# Nanobody variants against the toxin HicA

The target is HicA from Burkholderiales, the toxin of a bacterial toxin–antitoxin pair.

Target sequence, possibly a single domain: MANIVKVLAQMESSPGGVRFADLVSVCEHFFGAARQSGSSHAVFKTPWAGDPRVNIQNDKGKAKAYQVRQVLQAIAKLKGQGNEL

Starting nanobody sequence: QVQLVESGGGLVQAGGSLRLSCAASGFTVSSYTMAWFRRAPGKEREFVAAILELIGITFYTDSVKGRFTISRDHAKNTVSLQMNSLRPEDTAVYYCATIYGSDTDDYWGQGTRVTVSA

Co-folded model of the target and the binder:
Amino acid sequence: MANIVKVLAQMESSPGGVRFADLVSVCEHFFGAARQSGSSHAVFKTPWAGDPRVNIQNDKGKAKAYQVRQVLQAIAKLKGQGNEL
Amino acid sequence: QVQLVESGGGLVQAGGSLRLSCAASGFTVSSYTMAWFRRAPGKEREFVAAILELIGITFYTDSVKGRFTISRDHAKNTVSLQMNSLRPEDTAVYYCATIYGSDTDDYWGQGTRVTVSA
């Protein structure tokens, strides 16, 4: 849990610096095991249809900033708090 | 200089309530992710609750969901933890922390003791 909160803080403050493996750990915590995964990408199921999707790509060990932001939106939606943002 | 000072701990009977407060100086609490952790006797420090900087999401460990509420007060520059329906298992020293992202060390308060009697 402490590591997940630290990665979440980084996702907000410096999304371009987030490591792919760290983002995978966050996604696993909130969405469960990846539906598809490999060294280059991971895809996670969400309980809704459509956006935001949780697809993340490994870009030389880093996550893509726009996907980090999509994951934050997905987490907010999952917890029922995104509608008030 | 960054400082975090917790207060509001004490002895309370099971089923009771306490409100912990964390006063910050040297920075603005709303500009950072703030968290509460606890350490029970003989155990490792565990996460309790957090409130994120930008998207405003709150997180709680499963054992406190529905009983504890984290909040922040911009005017007082504090973070609070409202603890309701307390159980003996909530007995611990509670720590306030500023959680930085990657390479910056987190700041921790000294802690405030909460004892919940049966």

The site is largely helical. It covers HicA's N-terminal stretch, including nonpolar V5, L8 and A9 and polar K6, Q10 and E12, along with loop residue R19, nearby D22, and a patch formed by F30, I75, A76 and K79. Numbering is sequential along each chain and follows no antibody scheme.

All structures and binding effects described here are computed, not measured in a laboratory. Each variant is made from and compared with the reference, the best design so far, which is initially the starting nanobody. Mutations are always in the binder.

## 1. A50D and Y100F

Problem: What happens when A50D in CDR2 is combined with Y100F in CDR3?

Solution: Predicted binding is weaker. In the reference, A50 rests against target V5, and Y100 makes a backbone hydrogen bond to target K6. The variant cannot be placed reliably on HicA. A charge beside nonpolar valine is a plausible cost, but the two mutations are not separated.

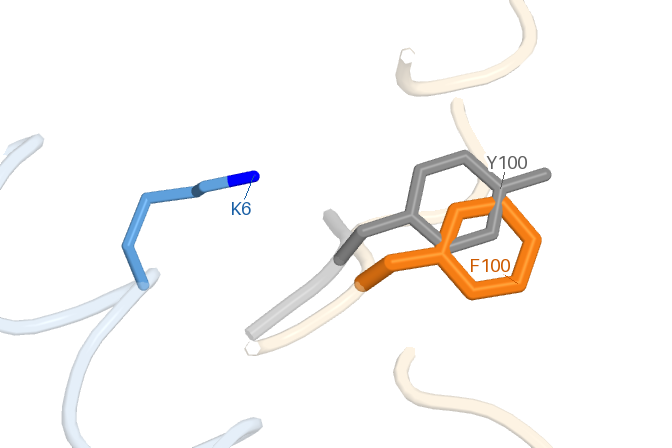
Y100F near target K6, with the old side chain gray, the new one orange and target residues blue. Only one of the repeated predictions is pictured each time, with dashes for its possible hydrogen bonds; the discussion ignores those that don't recur across predictions.

## 2. I57V and Y100L

Problem: How does the binder respond to two smaller side chains, I57V in CDR2 and Y100L in CDR3?

Solution: Predicted binding is about the same, so the reference stays. Valine touches target A76 and K79 just as isoleucine does. L100 loses the backbone hydrogen bond to target K6 and finds no lasting partner, which suggests that Y100 contributes little in this design.

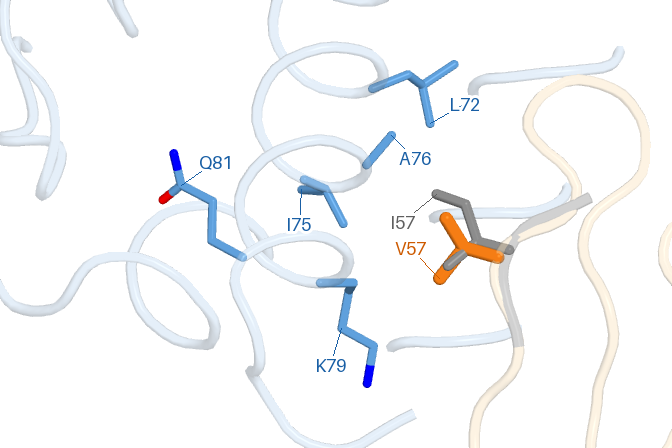
I57V with target L72, I75, A76, K79 and Q81.

## 3. L52N

Problem: What does L52N, an exchange of leucine for a polar amide, do in CDR2?

Solution: It weakens predicted binding. L52 lies against target L8 and E12, whereas the variant has no dependable bound structure. Asparagine is similar in size but prefers water or hydrogen-bond partners, so it probably makes a poor neighbor for the target's leucine.

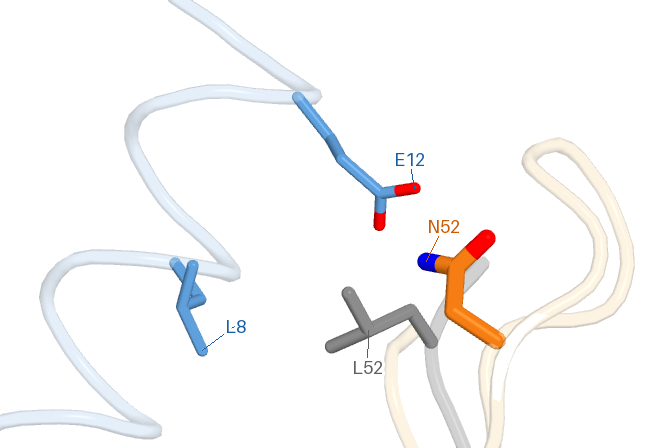
L52N beside target L8 and E12, with the variant overlaid on the reference pose.

## 4. T33I and T58Y

Problem: How do two larger residues, T33I in CDR1 and T58Y in CDR2, affect binding?

Solution: The variant is predicted to bind more weakly. T33 sits against target A9, while T58 only grazes target K79. The new arrangement is too uncertain to interpret. Either larger side chain might crowd the interface, but neither can be singled out.

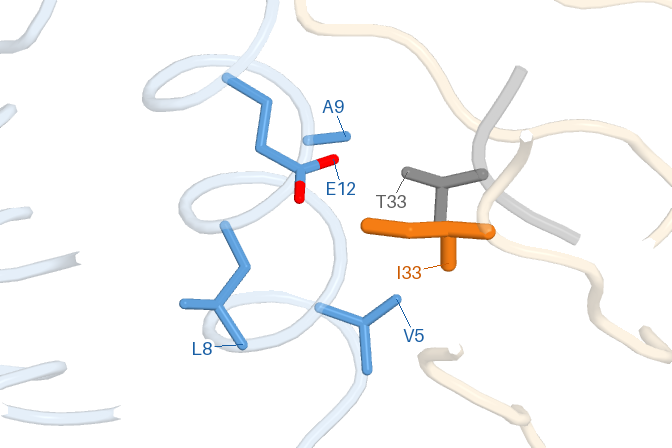
T33I with target V5, L8, A9 and E12.

## 5. Y100E

Problem: What follows when Y100E adds a negative charge to CDR3?

Solution: Predicted binding hardly changes, and the mutation is not kept. The backbone hydrogen bond to target K6 gives way to a marginal contact. Glutamate can pair with lysine in principle, but no salt bridge appears here.

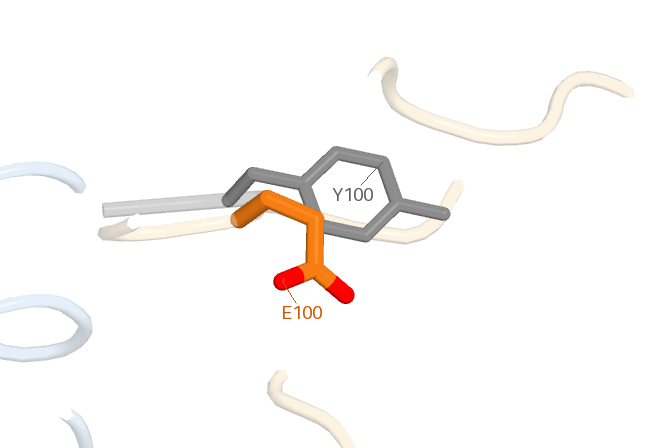
Y100E, with no target residue near enough to be drawn.

## 6. D106Y

Problem: D106Y trades an acid in CDR3 for an aromatic ring. What is the effect?

Solution: Computed binding stays level, and so the reference keeps D106. Its salt bridge to target K6 is lost in the variant, but tyrosine leans on that lysine and hydrogen-bonds to the backbone of target A2. Binder T58 also gains a backbone hydrogen bond to target K79. These gains seem to offset the missing charge pair.

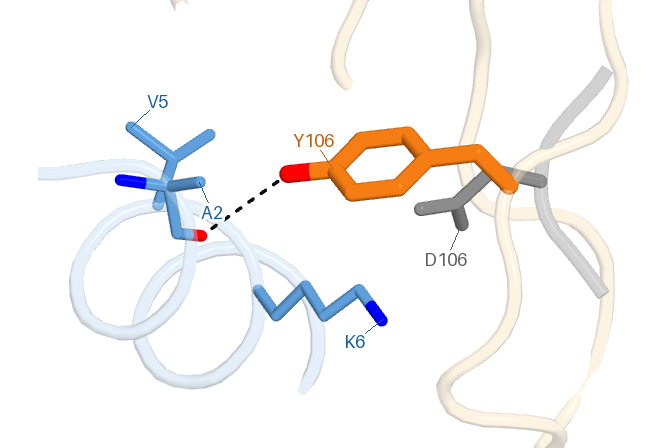
D106Y with target A2, V5 and K6.

## 7. I99L

Problem: Does moving a side-chain branch in CDR3, through I99L, change binding?

Solution: The prediction is essentially unchanged, and I99 stays. Isoleucine fits against target V5 and K6, while leucine only brushes these and A9. The looser fit has no evident cost, suggesting that this packing is a minor contribution.

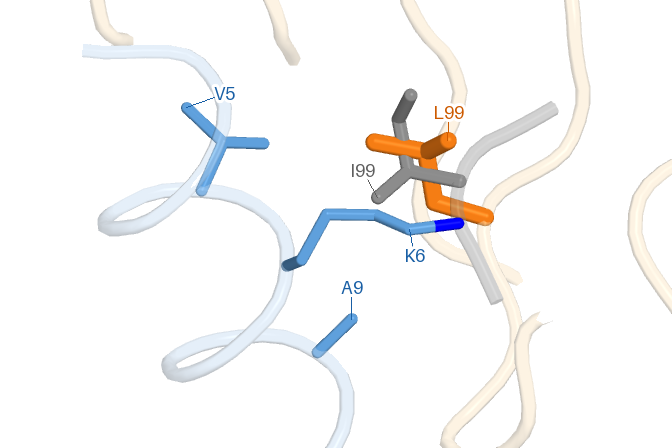
I99L with target V5, K6 and A9.

## 8. F59Y and I99R

Problem: What comes of pairing F59Y in CDR2 with I99R in CDR3?

Solution: Weaker binding is predicted. In the reference, F59 nestles among target L8, F30, I75 and K79, and I99 meets target V5 and K6. No trustworthy pose emerges for the variant. A hydroxyl may be unwelcome in the largely nonpolar patch, arginine may repel K6, or both may matter.

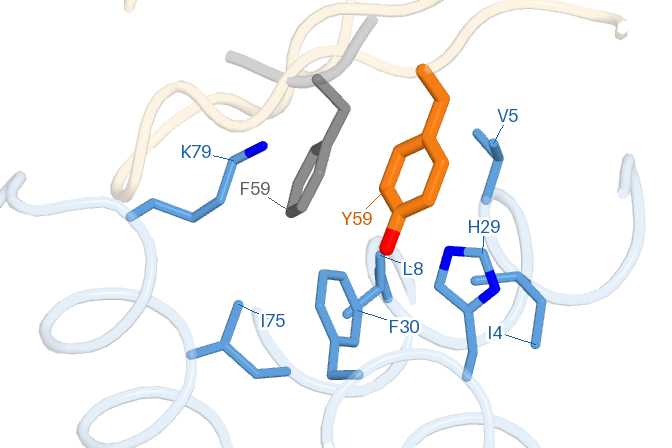
F59Y among target I4, V5, L8, H29, F30, I75 and K79.

## 9. S102Y and T104Y

Problem: How does the design fare with two more CDR3 tyrosines, S102Y and T104Y?

Solution: Predicted binding is stronger, and this variant becomes the reference. The original serine and threonine only skim target K6. Y102 reaches target Q10, R19 and D22, packing against them and hydrogen-bonding to D22 and the R19 backbone. It also makes a backbone hydrogen bond to Q10.

Y104 adds a backbone hydrogen bond to target K6, and binder T58 gains one to target K79. Tyrosine's broad ring and polar tip appear well suited to position 102, although this comparison credits only the pair.

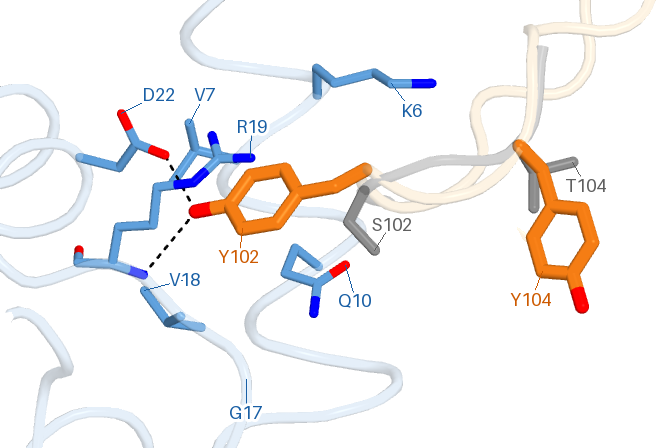
S102Y and T104Y with target K6, V7, Q10, G17, V18, R19 and D22.

## 10. L54P

Problem: What is the result of placing proline in CDR2 with L54P?

Solution: Predicted binding becomes much weaker. L54 both lies against target E12 and makes a backbone hydrogen bond to it, while the variant's placement is unresolved. Proline lacks an amide hydrogen and restricts backbone angles, so it may disrupt that bond or the loop's shape.

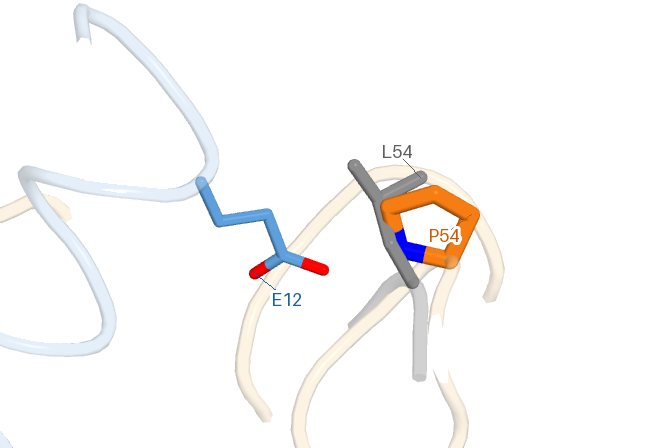
L54P beside target E12.

## 11. Y102L

Problem: How does Y102L, an aromatic-to-aliphatic change in CDR3, compare with the reference?

Solution: It gives weaker predicted binding. Leucine touches target K6, V7 and D22 and keeps the backbone hydrogen bond to Q10, but the bonds to D22 and the R19 backbone disappear. Binder Y100 and G101 also lose backbone hydrogen bonds to target K6. Gains elsewhere, including a bond from binder D103 to target Q10, apparently cannot replace tyrosine's reach and hydroxyl.

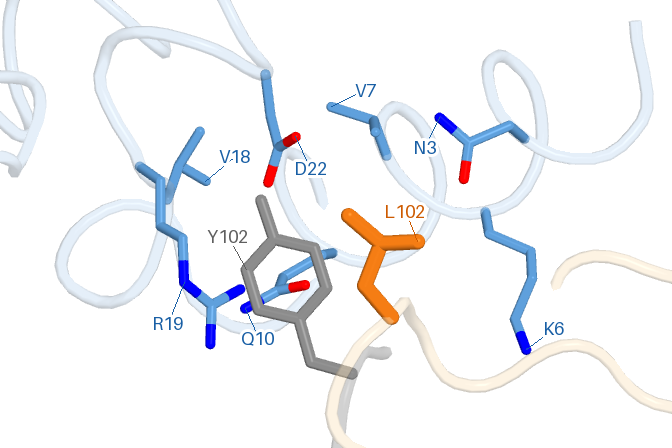
Y102L with target N3, K6, V7, Q10, V18, R19 and D22.

## 12. L54V and D105A

Problem: What do L54V in CDR2 and D105A in CDR3 do together?

Solution: Binding is predicted to be far weaker. L54 engages target E12, whereas D105 has no consistent target partner, and the variant yields no credible complex. Valine is shorter and branches next to the backbone, which could disturb the fit at E12. That agrees with the proline result, though D105 might matter by supporting its own loop.

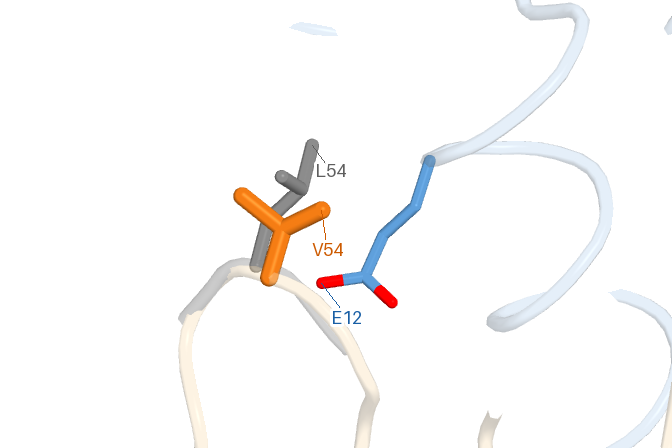
L54V beside target E12.

## 13. E53R

Problem: E53R reverses a charge in CDR2. How does binding respond?

Solution: Predicted binding is much stronger, making this the new reference. E53 holds a negative charge close to target E12. Arginine retains the existing backbone hydrogen bond and adds a bond to the backbone of E12. No salt bridge appears, so relief of repulsion and the extra bond are the likely explanation.

Packing also shifts nearby. Binder I55 picks up target A76, while binder I57 leaves target I75 and A76 for F30.

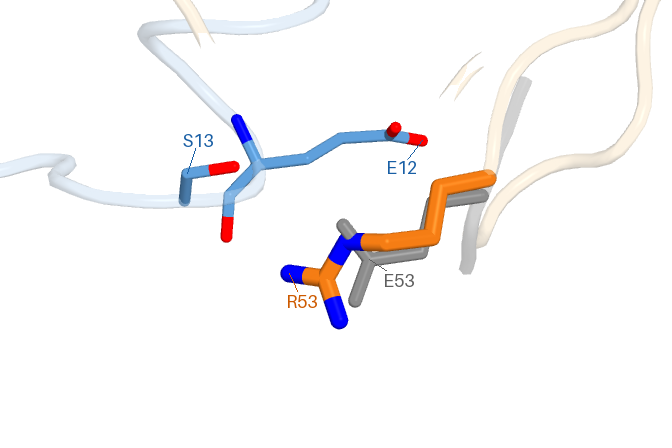
E53R with target E12 and S13.

## 14. Y102S

Problem: With R53 and Y104 in place, what happens when Y102S restores the starting serine in CDR3?

Solution: The result is much weaker predicted binding. Y102 spans target K6, V7, Q10, R19 and D22, but serine merely brushes K6 and Q10 and makes none of tyrosine's hydrogen bonds. Neighboring binder D103 loses its backbone hydrogen bond to target Q10 as well. This single mutation shows that Y102 matters in its own right, even with Y104 present.

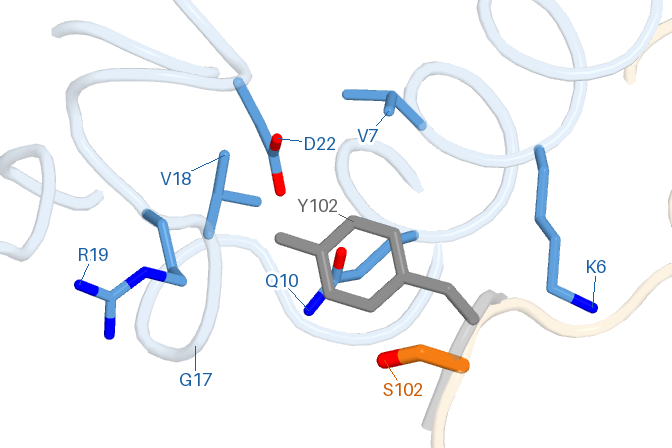
Y102S with target K6, V7, Q10, G17, V18, R19 and D22.

## 15. I55V and Y100L

Problem: How does the current reference respond to I55V in CDR2 plus Y100L in CDR3?

Solution: Modelled binding weakens sharply. I55 covers target I75 and A76 and makes a backbone hydrogen bond to target E12, while V55 holds no stable contact. In this reference Y100 lies against target S13 with a backbone hydrogen bond, and L100 bonds to target K6 instead.

The tolerance of Y100L in variant 2 points toward I55V as the cause. However, Y100 has a different partner here, so either mutation could contribute.

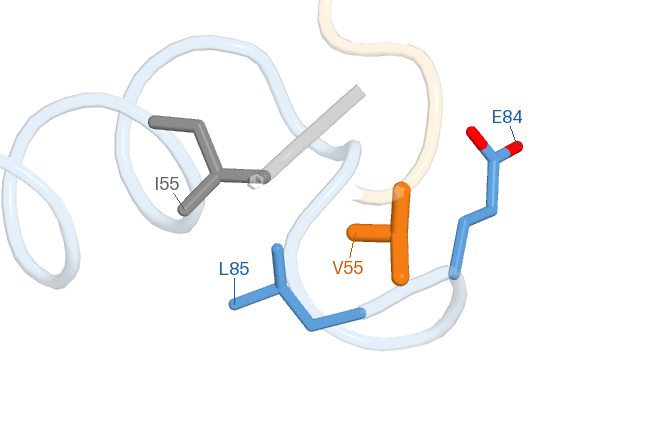
I55V with target E84 and L85, the reference binder overlaid on the variant's pose.

## 16. T33E and I57V

Problem: What is the outcome of T33E in CDR1 together with I57V in CDR2?

Solution: Much weaker binding is predicted. T33 only lightly touches target V5, A9 and E12. Glutamate presses against A9 but brings its negative charge near E12. V57 keeps target K79 and exchanges F30 for I75. Elsewhere, binder L52 loses its packing against target E12, and binder D103 loses its backbone bond to target Q10.

Repulsion from E12 would echo variant 13, and I57V is tolerated in variant 2, but T33E is not tested alone.

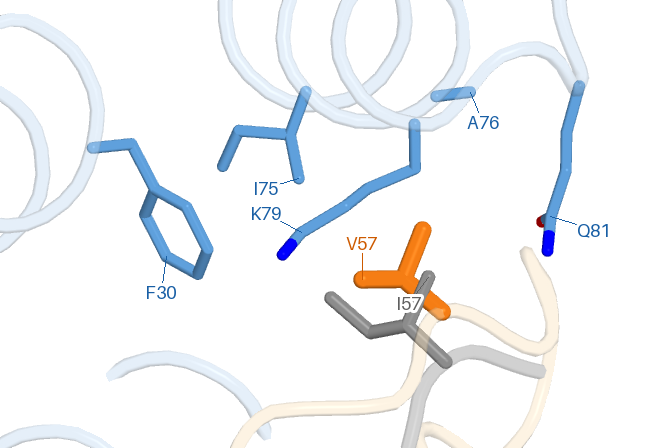
I57V with target F30, I75, A76, K79 and Q81.

## 17. L52N and D103F

Problem: What happens when L52N in CDR2 accompanies D103F in CDR3?

Solution: Predicted binding is far weaker. N52 scarcely reaches target L8 and E12, where leucine fits closely. F103 gives up the hydrogen bonds and packing that aspartate makes with target Q10. The binder shifts on HicA, and its R53 and I55 lose their hydrogen bonds to target E12. L52N is unfavorable alone in variant 3, but the share due to D103F is unknown.

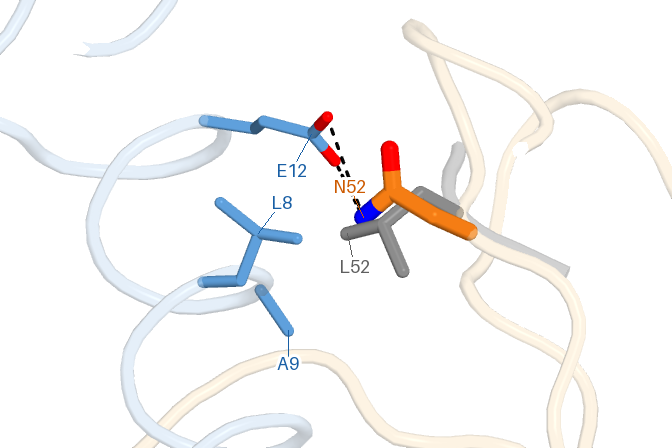
L52N with target L8, A9 and E12.

## The best design and what HicA favors

Variant 13 is the best overall. It carries E53R, S102Y and T104Y and is predicted to bind much more strongly than the start, with moderate confidence in the modelled interface.

Final sequence: QVQLVESGGGLVQAGGSLRLSCAASGFTVSSYTMAWFRRAPGKEREFVAAILRLIGITFYTDSVKGRFTISRDHAKNTVSLQMNSLRPEDTAVYYCATIYGYDYDDYWGQGTRVTVSA

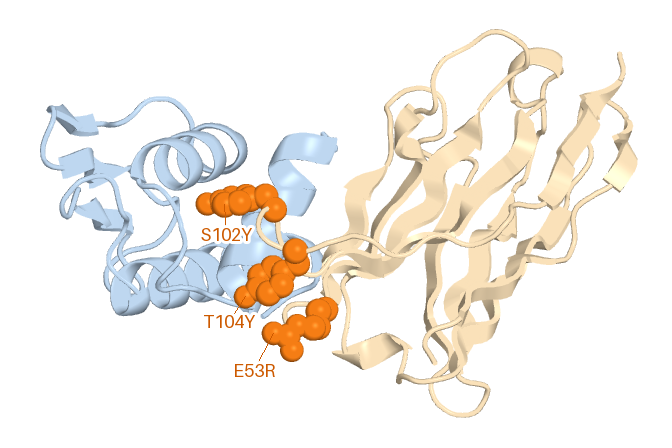
The final complex, with HicA pale blue, the nanobody pale orange and side chains that differ from the start as orange spheres.

In CDR3, the predictions favor tyrosine at binder position 102, where it reaches target Q10, R19 and D22 with both packing and hydrogen bonds. Leucine and serine fall short. Binder D103 supplies further polar contact with Q10, while the separate value of Y104 is untested. Positions 99, 100 and 106 accept some substitutions in the starting design.

In CDR2, they favor nonpolar leucine at 52 and arginine over glutamate at 53, next to target E12. They also support keeping binder L54 and I55, along with the nonpolar A50 and F59 that face target V5, L8 and F30, although much of that evidence comes from paired mutations.

The predictions argue against acidic side chains near target E12, proline at binder position 54, and added polar groups against HicA's nonpolar surface.